An arginine on a loop just ahead of a strand is the landmark of this site, which runs across hydrophobic side chains to a helix rich in charged residues. The target is a DUF2249 domain-containing protein from Hyphomicrobiales, and the binder is a 79-residue minibinder. All structures and binding effects here are computed predictions, not measurements.

Target: MTEAVTTERVLDVREIPPYQRHEIIPRLFDRLEPGQSMQIVVDHDPRPLRQFFASVHGEDCEWSYLEQGPDVWRVRLRRAA

Starting binder: SLAELERAARRYLRRLKRDPSPALAREMVEEQRRLLPPEALALFDEAVARFDFEGSSPEELKGDGKRLKALADYFAQPQ

Co-folded model of the target and the binder:
Amino acid sequence: MTEAVTTERVLDVREIPPYQRHEIIPRLFDRLEPGQSMQIVVDHDPRPLRQFFASVHGEDCEWSYLEQGPDVWRVRLRRAA
Amino acid sequence: SLAELERAARRYLRRLKRDPSPALAREMVEEQRRLLPPEALALFDEAVARFDFEGSSPEELKGDGKRLKALADYFAQPQ
């Protein structure tokens, strides 16, 4: 039996080209169980990625800014359902 | 172990940045796959299937290494 750990995984994509981030982040998100979350760390406001999740997952993905620049942006993606 | 995964990813990325080659990139994939937890393998294989090491420039190979390291770092964390 595996218990959920209180810490969530963090994916730092600052060295990954923006084009590639749109492939990897959704695949990791799709592996989350309801109630689980992940963080991403980026070098700018990831507005296109935010729009992607809003369009594809809607209310199933809760998007929360944890850090809003100017140099480091951190976002929590939580799988609601 | 998770510590071995993190060290291997770091070591291979350094090597790729110094001397990028398809053979070294494939070696990195094989070693990371060996060290990944079983629940990560399907996702890892899907991500790696999109790489074309032989058709990649040296800069593209370094980028592939960075993506492989980011995945390793992610899965090395407890869930």
């Amino acid at each position: 039996m595996t218990e959920a750990v209180t810490t969530e995984r963090v994916l730092d994509v600052r060295e990954i080209p923006p084009y590639q981030r749109h492939e990897i982040i959704p695949r990791l998100f799709d592996r989350l169980e309801p109630g689980q979350s992940m963080q991403i760390v980026v070098d700018h406001d990831p507005r296109p990625l935010r729009q992607f999740f809003a369009s594809v997952h809607g209310e199933d993905c809760e998007w929360s800014y944890l850090e809003q620049g100017p140099d480091v942006w951190r976002v929590r993606l939580r799988r609601a359902a | 172990s998770l510590a071995e995964l993190e060290r291997a990813a770091r070591r291979y990325l350094r090597r790729l940045k110094r001397d990028p080659s398809p053979a070294l990139a494939r070696e990195m994939v094989e070693e990371q796959r060996r060290l990944l937890p079983p629940e990560a393998l399907a996702l890892f294989d899907e991500a790696v299937a999109r790489f074309d090491f032989e058709g990649s420039s040296p800069e593209e190979l370094k980028g592939d290494g960075k993506r492989l390291k980011a995945l390793a770092d992610y899965f090395a964390q407890p869930q």

The binder meets the target through helices 3 and 4 and its C-terminal tail. Each mutant is compared with the incumbent, the best design so far. Swapped positions are always the binder's.

Y74F removes the hydroxyl from Tyr74 in helix 4, which lies against the target's Arg9, Val10, Leu11, Leu28 and Met38 and hydrogen-bonds to Arg9 through its own backbone. As a result of Y74F, predicted affinity decreases. Phe keeps the same neighbours but loses the hydrogen bond, perhaps because the residue settles differently. Tyr stays.

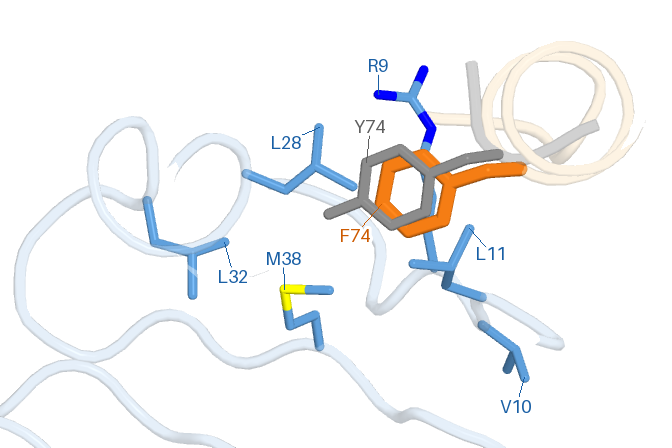
Y74F beside target Arg9, Leu11, Leu28 and Met38, with the old side chain gray, the new one orange and target residues blue. Only one of the repeated predictions is pictured each time, with dashes for its possible hydrogen bonds; the description keeps to bonds found in a majority of the models.

A47L enlarges an alanine in helix 3 that only grazes the target's Arg27. Bottom line on A47L: improved predicted binding, and a new incumbent. Leu rests against Arg27, probably filling space along its aliphatic stem. The surroundings shift too: binder Glu46 and Arg67 gain salt bridges to target Arg31 and Glu23 respectively, while binder Arg50 lets go of Glu23 and Phe75 of Leu28.

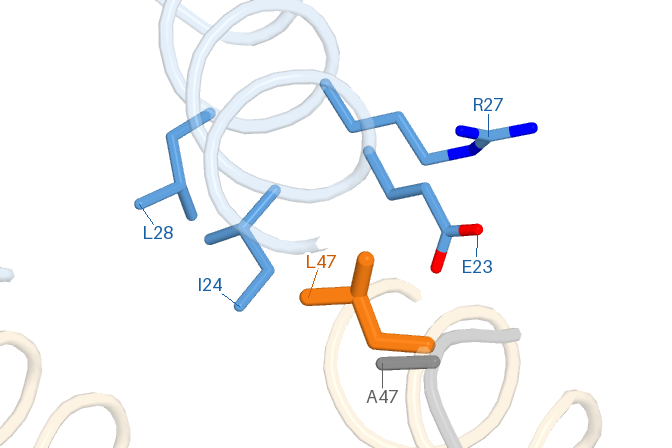
A47L with target Glu23, Ile24, Arg27 and Leu28.

Y74F is now tried on the Leu47 background, where Tyr74 has the same contacts as before. In the modelled complex, it is an affinity-reducing change. Again the packing survives and the backbone bond to the target's Arg9 goes, so the preference for Tyr holds on both backgrounds.

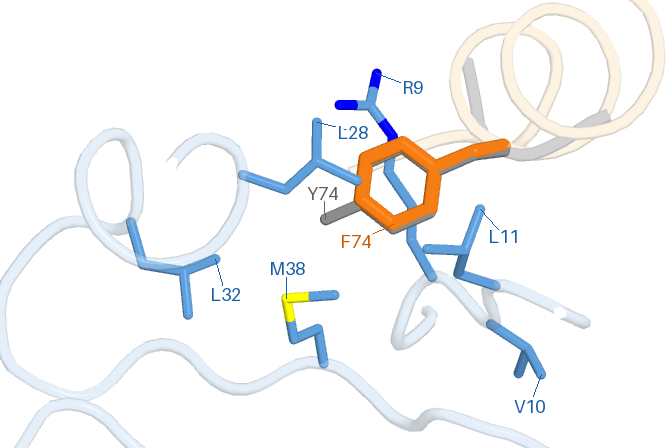
Y74F on the Leu47 background, with target Arg9, Val10, Leu11 and Leu28.

R67Y replaces a helix 4 arginine that touches the target's Ile16, Gln20 and Ile24, with a hydrogen bond to Gln20 and a salt bridge to Glu23. Carrying R67Y, the binder is expected to attach more firmly, so the swap is kept. Tyr sits against Gln20 and Ile24, and binder Asp64 picks up a hydrogen bond to Gln20. A broad ring likely suits this partly hydrophobic patch well enough to outweigh the lost salt bridge.

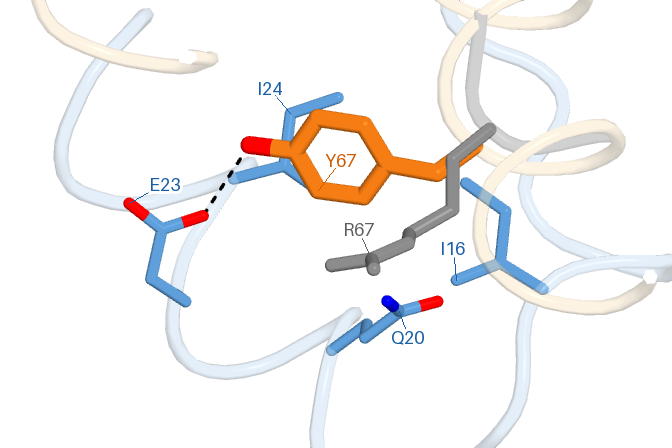
R67Y with target Ile16, Gln20, Glu23 and Ile24.

F51M alters a loop residue that just brushes the target's Gln20. The predicted interaction keeps roughly the strength of the incumbent, which stays. Met finds no lasting partner, and contacts elsewhere are both gained and lost. This position seems peripheral.

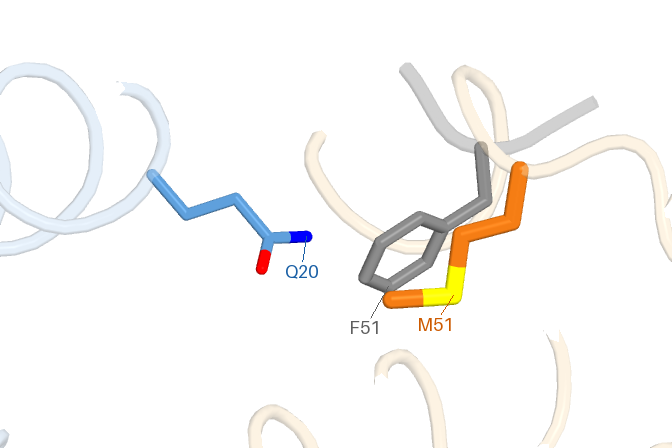
F51M near target Gln20.

P78I changes a tail proline whose backbone hydrogen-bonds to the target's Thr7. With P78I, the modelled association seems to deteriorate. Ile hardly reaches Thr7, and the bond from binder Asp64 to Gln20 also disappears. Proline's rigidity may help position the tail, and it is retained.

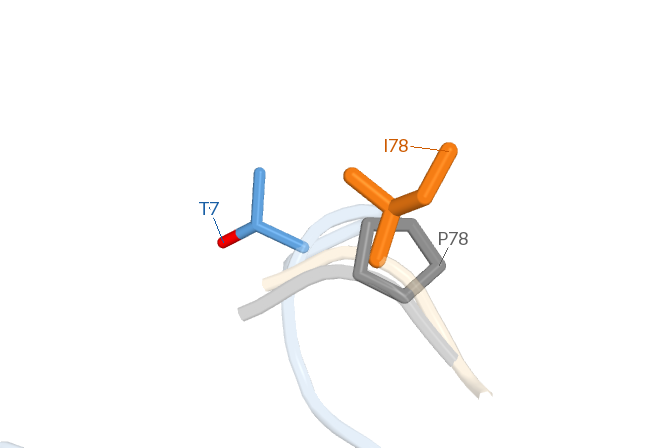
P78I near target Thr7.

Y74D puts a short acid in place of the ring that spans the target's Arg9, Val10, Leu11, Leu28 and Met38. As a result, predicted affinity falls sharply, and the swap is dropped. The complex cannot be modelled reliably, so there are no new contacts to read. Presumably, losing the ring and pushing a charge into a hydrophobic patch costs far more than nearby Arg9 could repay.

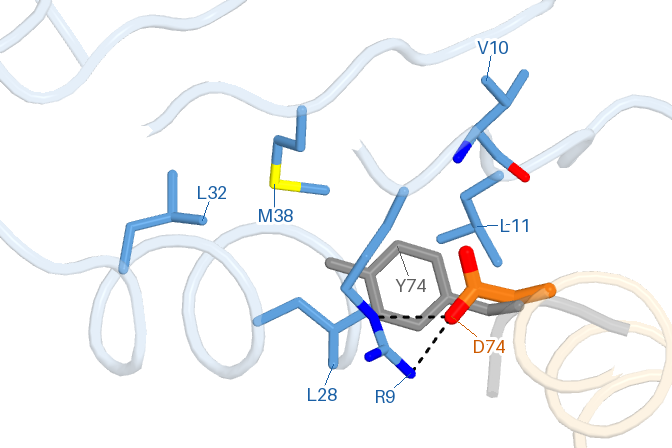
Y74D with target Arg9, Val10, Leu11, Leu28 and Met38.

Y67H shrinks the ring lying against the target's Gln20 and Ile24. Bottom line: poorer predicted binding, so Tyr remains. His keeps both neighbours and even adds a hydrogen bond to Gln20. That suggests a larger, less polar surface is worth more here than the extra bond.

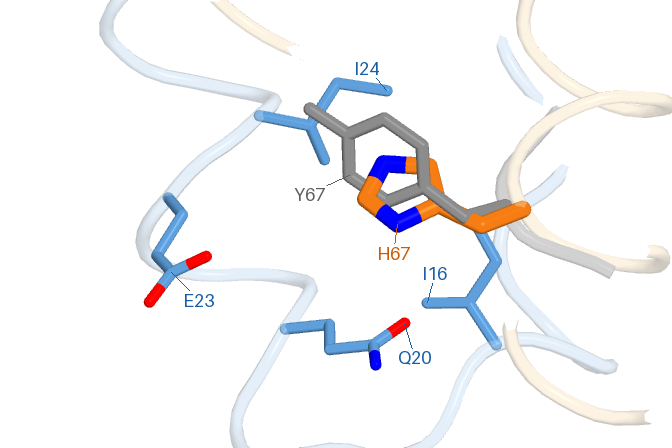
Y67H with target Ile16, Gln20, Glu23 and Ile24.

R50E reverses the charge of a helix 3 residue that, in the incumbent, forms a salt bridge with the target's Glu23. For the computed complex, this is an essentially affinity-neutral change, and it is not adopted. Glu makes little contact with Glu23, while binder Leu47 moves against that residue and Leu43 against Arg27. The bridge may be worth little, or the repacking may compensate.

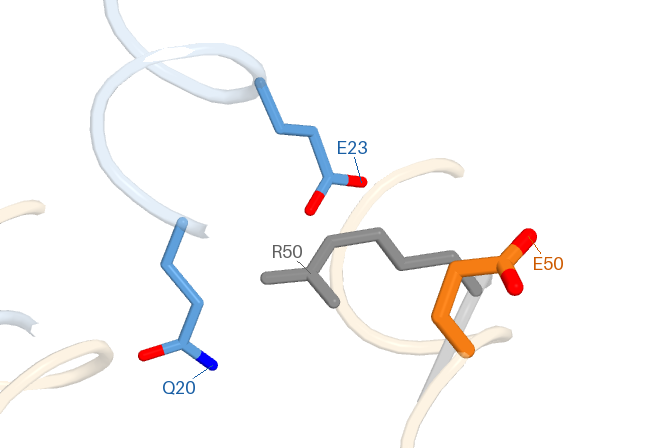
R50E with target Gln20 and Glu23.

F75Y adds a hydroxyl to a helix 4 ring that only skims the target's Arg9 and Leu28. Carrying F75Y, the binder is predicted to hold on more firmly, and this becomes the incumbent. Tyr now lies properly against both residues. Binder Leu43, Leu47 and Tyr67 also gain contact with target Arg27, Glu23 and Ile16 respectively, so the benefit may come from how the whole interface settles.

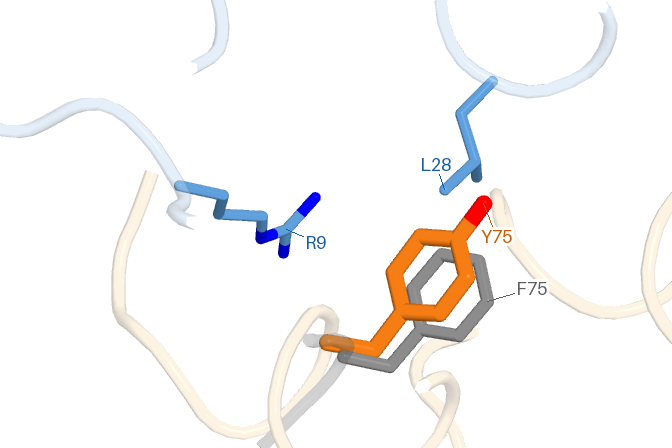
F75Y with target Arg9 and Leu28.

Q77E charges a tail glutamine that rests along the target's Arg9 and Val10, bonding to Arg9 through its own backbone and to the backbone of Val10. The predicted interaction loses strength against the incumbent, which stands. Glu forms no salt bridge with Arg9 and scarcely meets it, and binder Tyr75 slips off Leu28. A likely cause is that a carboxylate cannot donate a hydrogen bond as Gln's amide can.

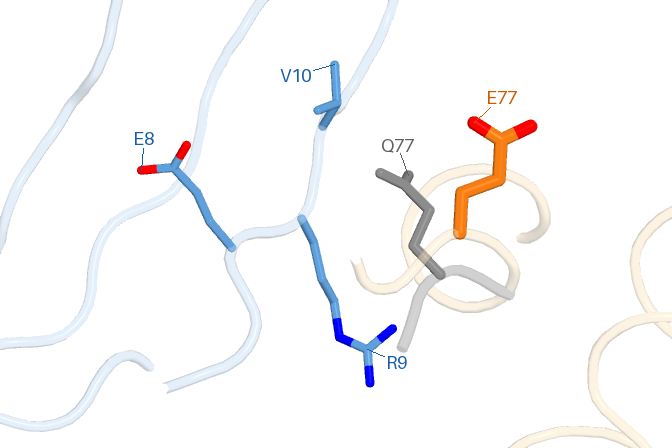
Q77E with target Glu8, Arg9 and Val10.

Y75A strips away the ring that contacts the target's Arg9 and Leu28. With Y75A, the modelled association seems to hold, and the incumbent is unchanged. Ala only grazes Arg9, but helix 3 rearranges its contacts and binder Leu47 reaches Leu28, possibly covering the gap. Direct packing by Tyr75 is therefore doubtful as the whole explanation for its edge over Phe.

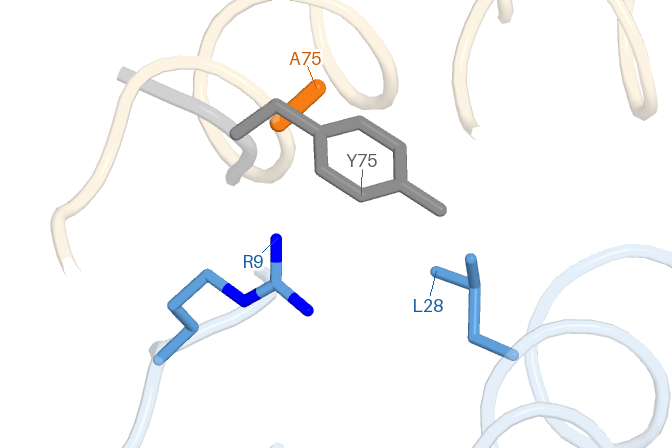
Y75A with target Arg9 and Leu28.

Y67K puts a flexible cation where Tyr67 now touches the target's Ile16, Gln20 and Ile24 and hydrogen-bonds to Glu23. As a result, computed affinity decreases, and Tyr is kept. Lys retains those neighbours, bonds to Gln20 and forms a salt bridge with Glu23, but binder Leu71 loses Ile24 and Lys66 loses its bridge to Glu15. As with Arg and His, polar contacts apparently cannot substitute for the large ring.

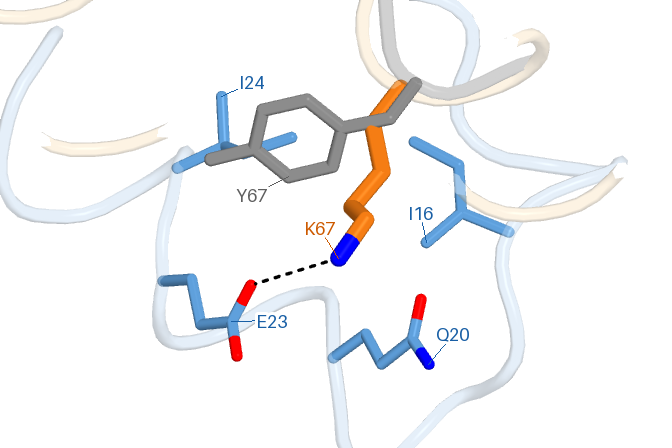
Y67K with target Ile16, Gln20, Glu23 and Ile24.

E39Q neutralises a helix 3 glutamate paired with the target's Arg9. Bottom line: predicted binding is about the same, and the incumbent stays. Gln gives up the salt bridge and only brushes Arg31. The pair probably contributes little, as is common for charges exposed to water.

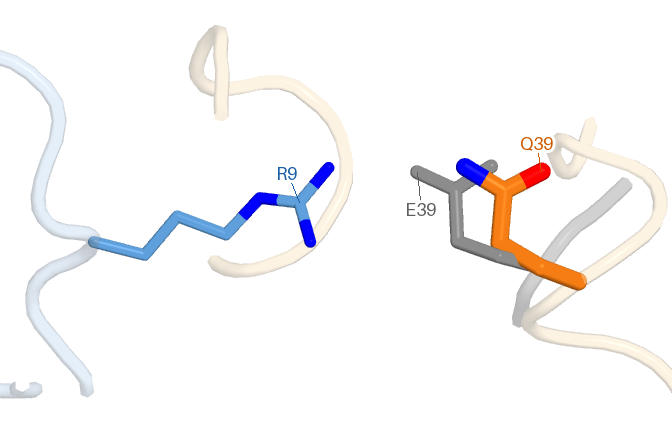
E39Q near target Arg9.

L43M swaps a branched side chain for a linear one in helix 3, where Leu43 contacts the target's Arg27, Leu28 and Arg31. In the modelled complex, this is an affinity-reducing change, so it is discarded. Met keeps Leu28 and Arg31 but loses Arg27, and binder Tyr67 loses its bond to Glu23. Leucine's compact shape probably fits this stretch of helix better.

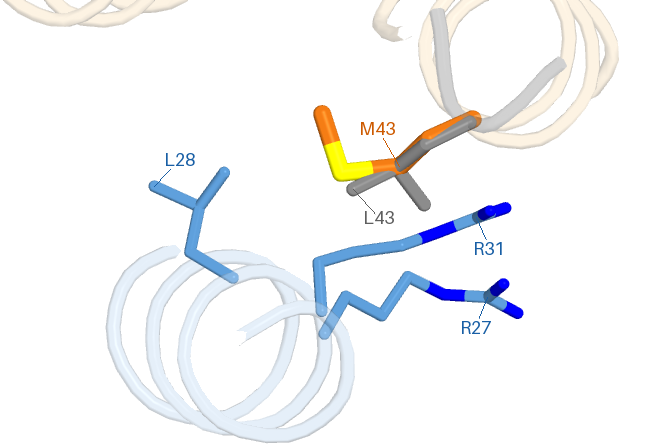
L43M with target Arg27, Leu28 and Arg31.

Q77L places a hydrophobe where Gln77 hydrogen-bonds with the target's Arg9 and Val10. Carrying Q77L, the binder is expected to attach less firmly, so Gln stays. Leu makes no persistent contact, and binder Tyr75 again leaves Leu28. Together with Glu, this points to the neutral amide as what secures the tail.

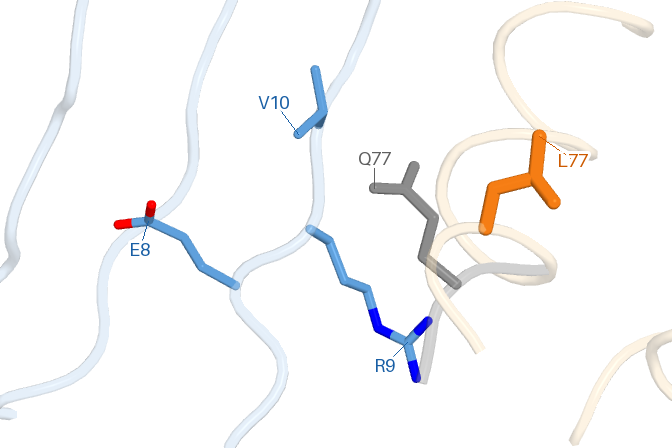
Q77L with target Glu8, Arg9 and Val10.

Y75H puts a smaller, polar ring where Tyr75 meets the target's Arg9 and Leu28. The predicted interaction about matches the incumbent's, and the swap is not taken. His touches both residues only lightly. The contacts do not explain why His and Ala keep pace with Tyr when Phe does not.

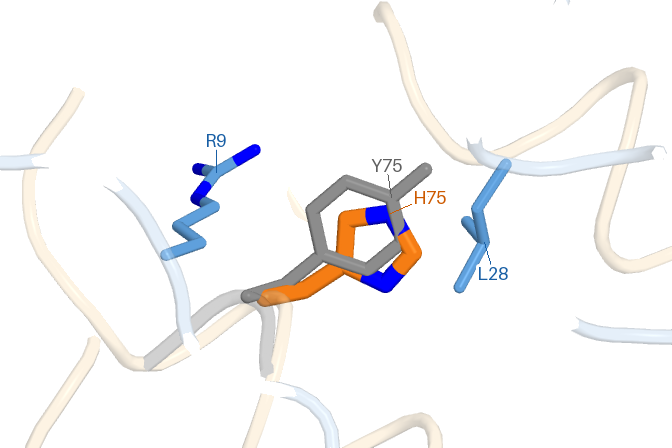
Y75H with target Arg9 and Leu28.

The best design overall is A47L/R67Y/F75Y, with a confidently modelled interface and much better predicted binding than the starting binder.

Final binder: SLAELERAARRYLRRLKRDPSPALAREMVEEQRRLLPPEALALFDELVARFDFEGSSPEELKGDGKYLKALADYYAQPQ

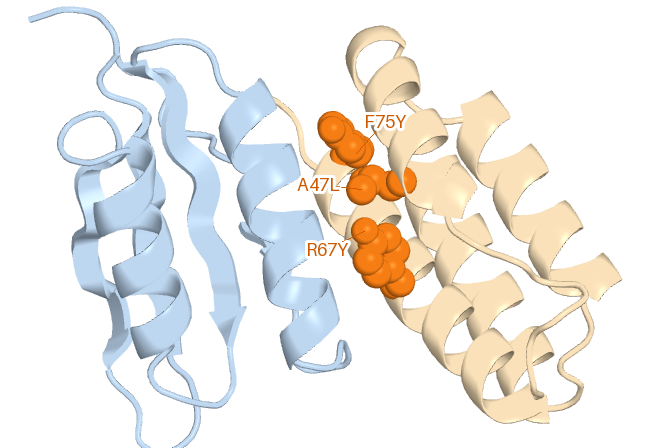
The final complex, with the target pale blue, the binder pale orange and the side chains changed from the start as orange spheres.

For this target, the predictions favor Tyr at binder position 74, covering the patch around target Leu11, Leu28 and Met38, and another Tyr at 67, over Ile16, Gln20 and Ile24. They favor leucines at 43 and 47 against the helix bearing Glu23 and Arg27, and a tail with Gln77 bonding along Arg9 and Val10, followed by Pro78. At 75, Tyr is preferred to Phe, though Ala and His do about as well as Tyr. Position 51 and the salt bridges from 39 and 50 tolerate the swaps tried.

Above all, the predictions argue against Asp at 74. They also disfavor Phe there, Arg, Lys or His at 67, Met at 43, Glu or Leu at 77, and Ile at 78. Despite the site's many charges, well-fitted side chains and hydrogen bonds along the Arg9–Val10 stretch appear to count for more than added salt bridges.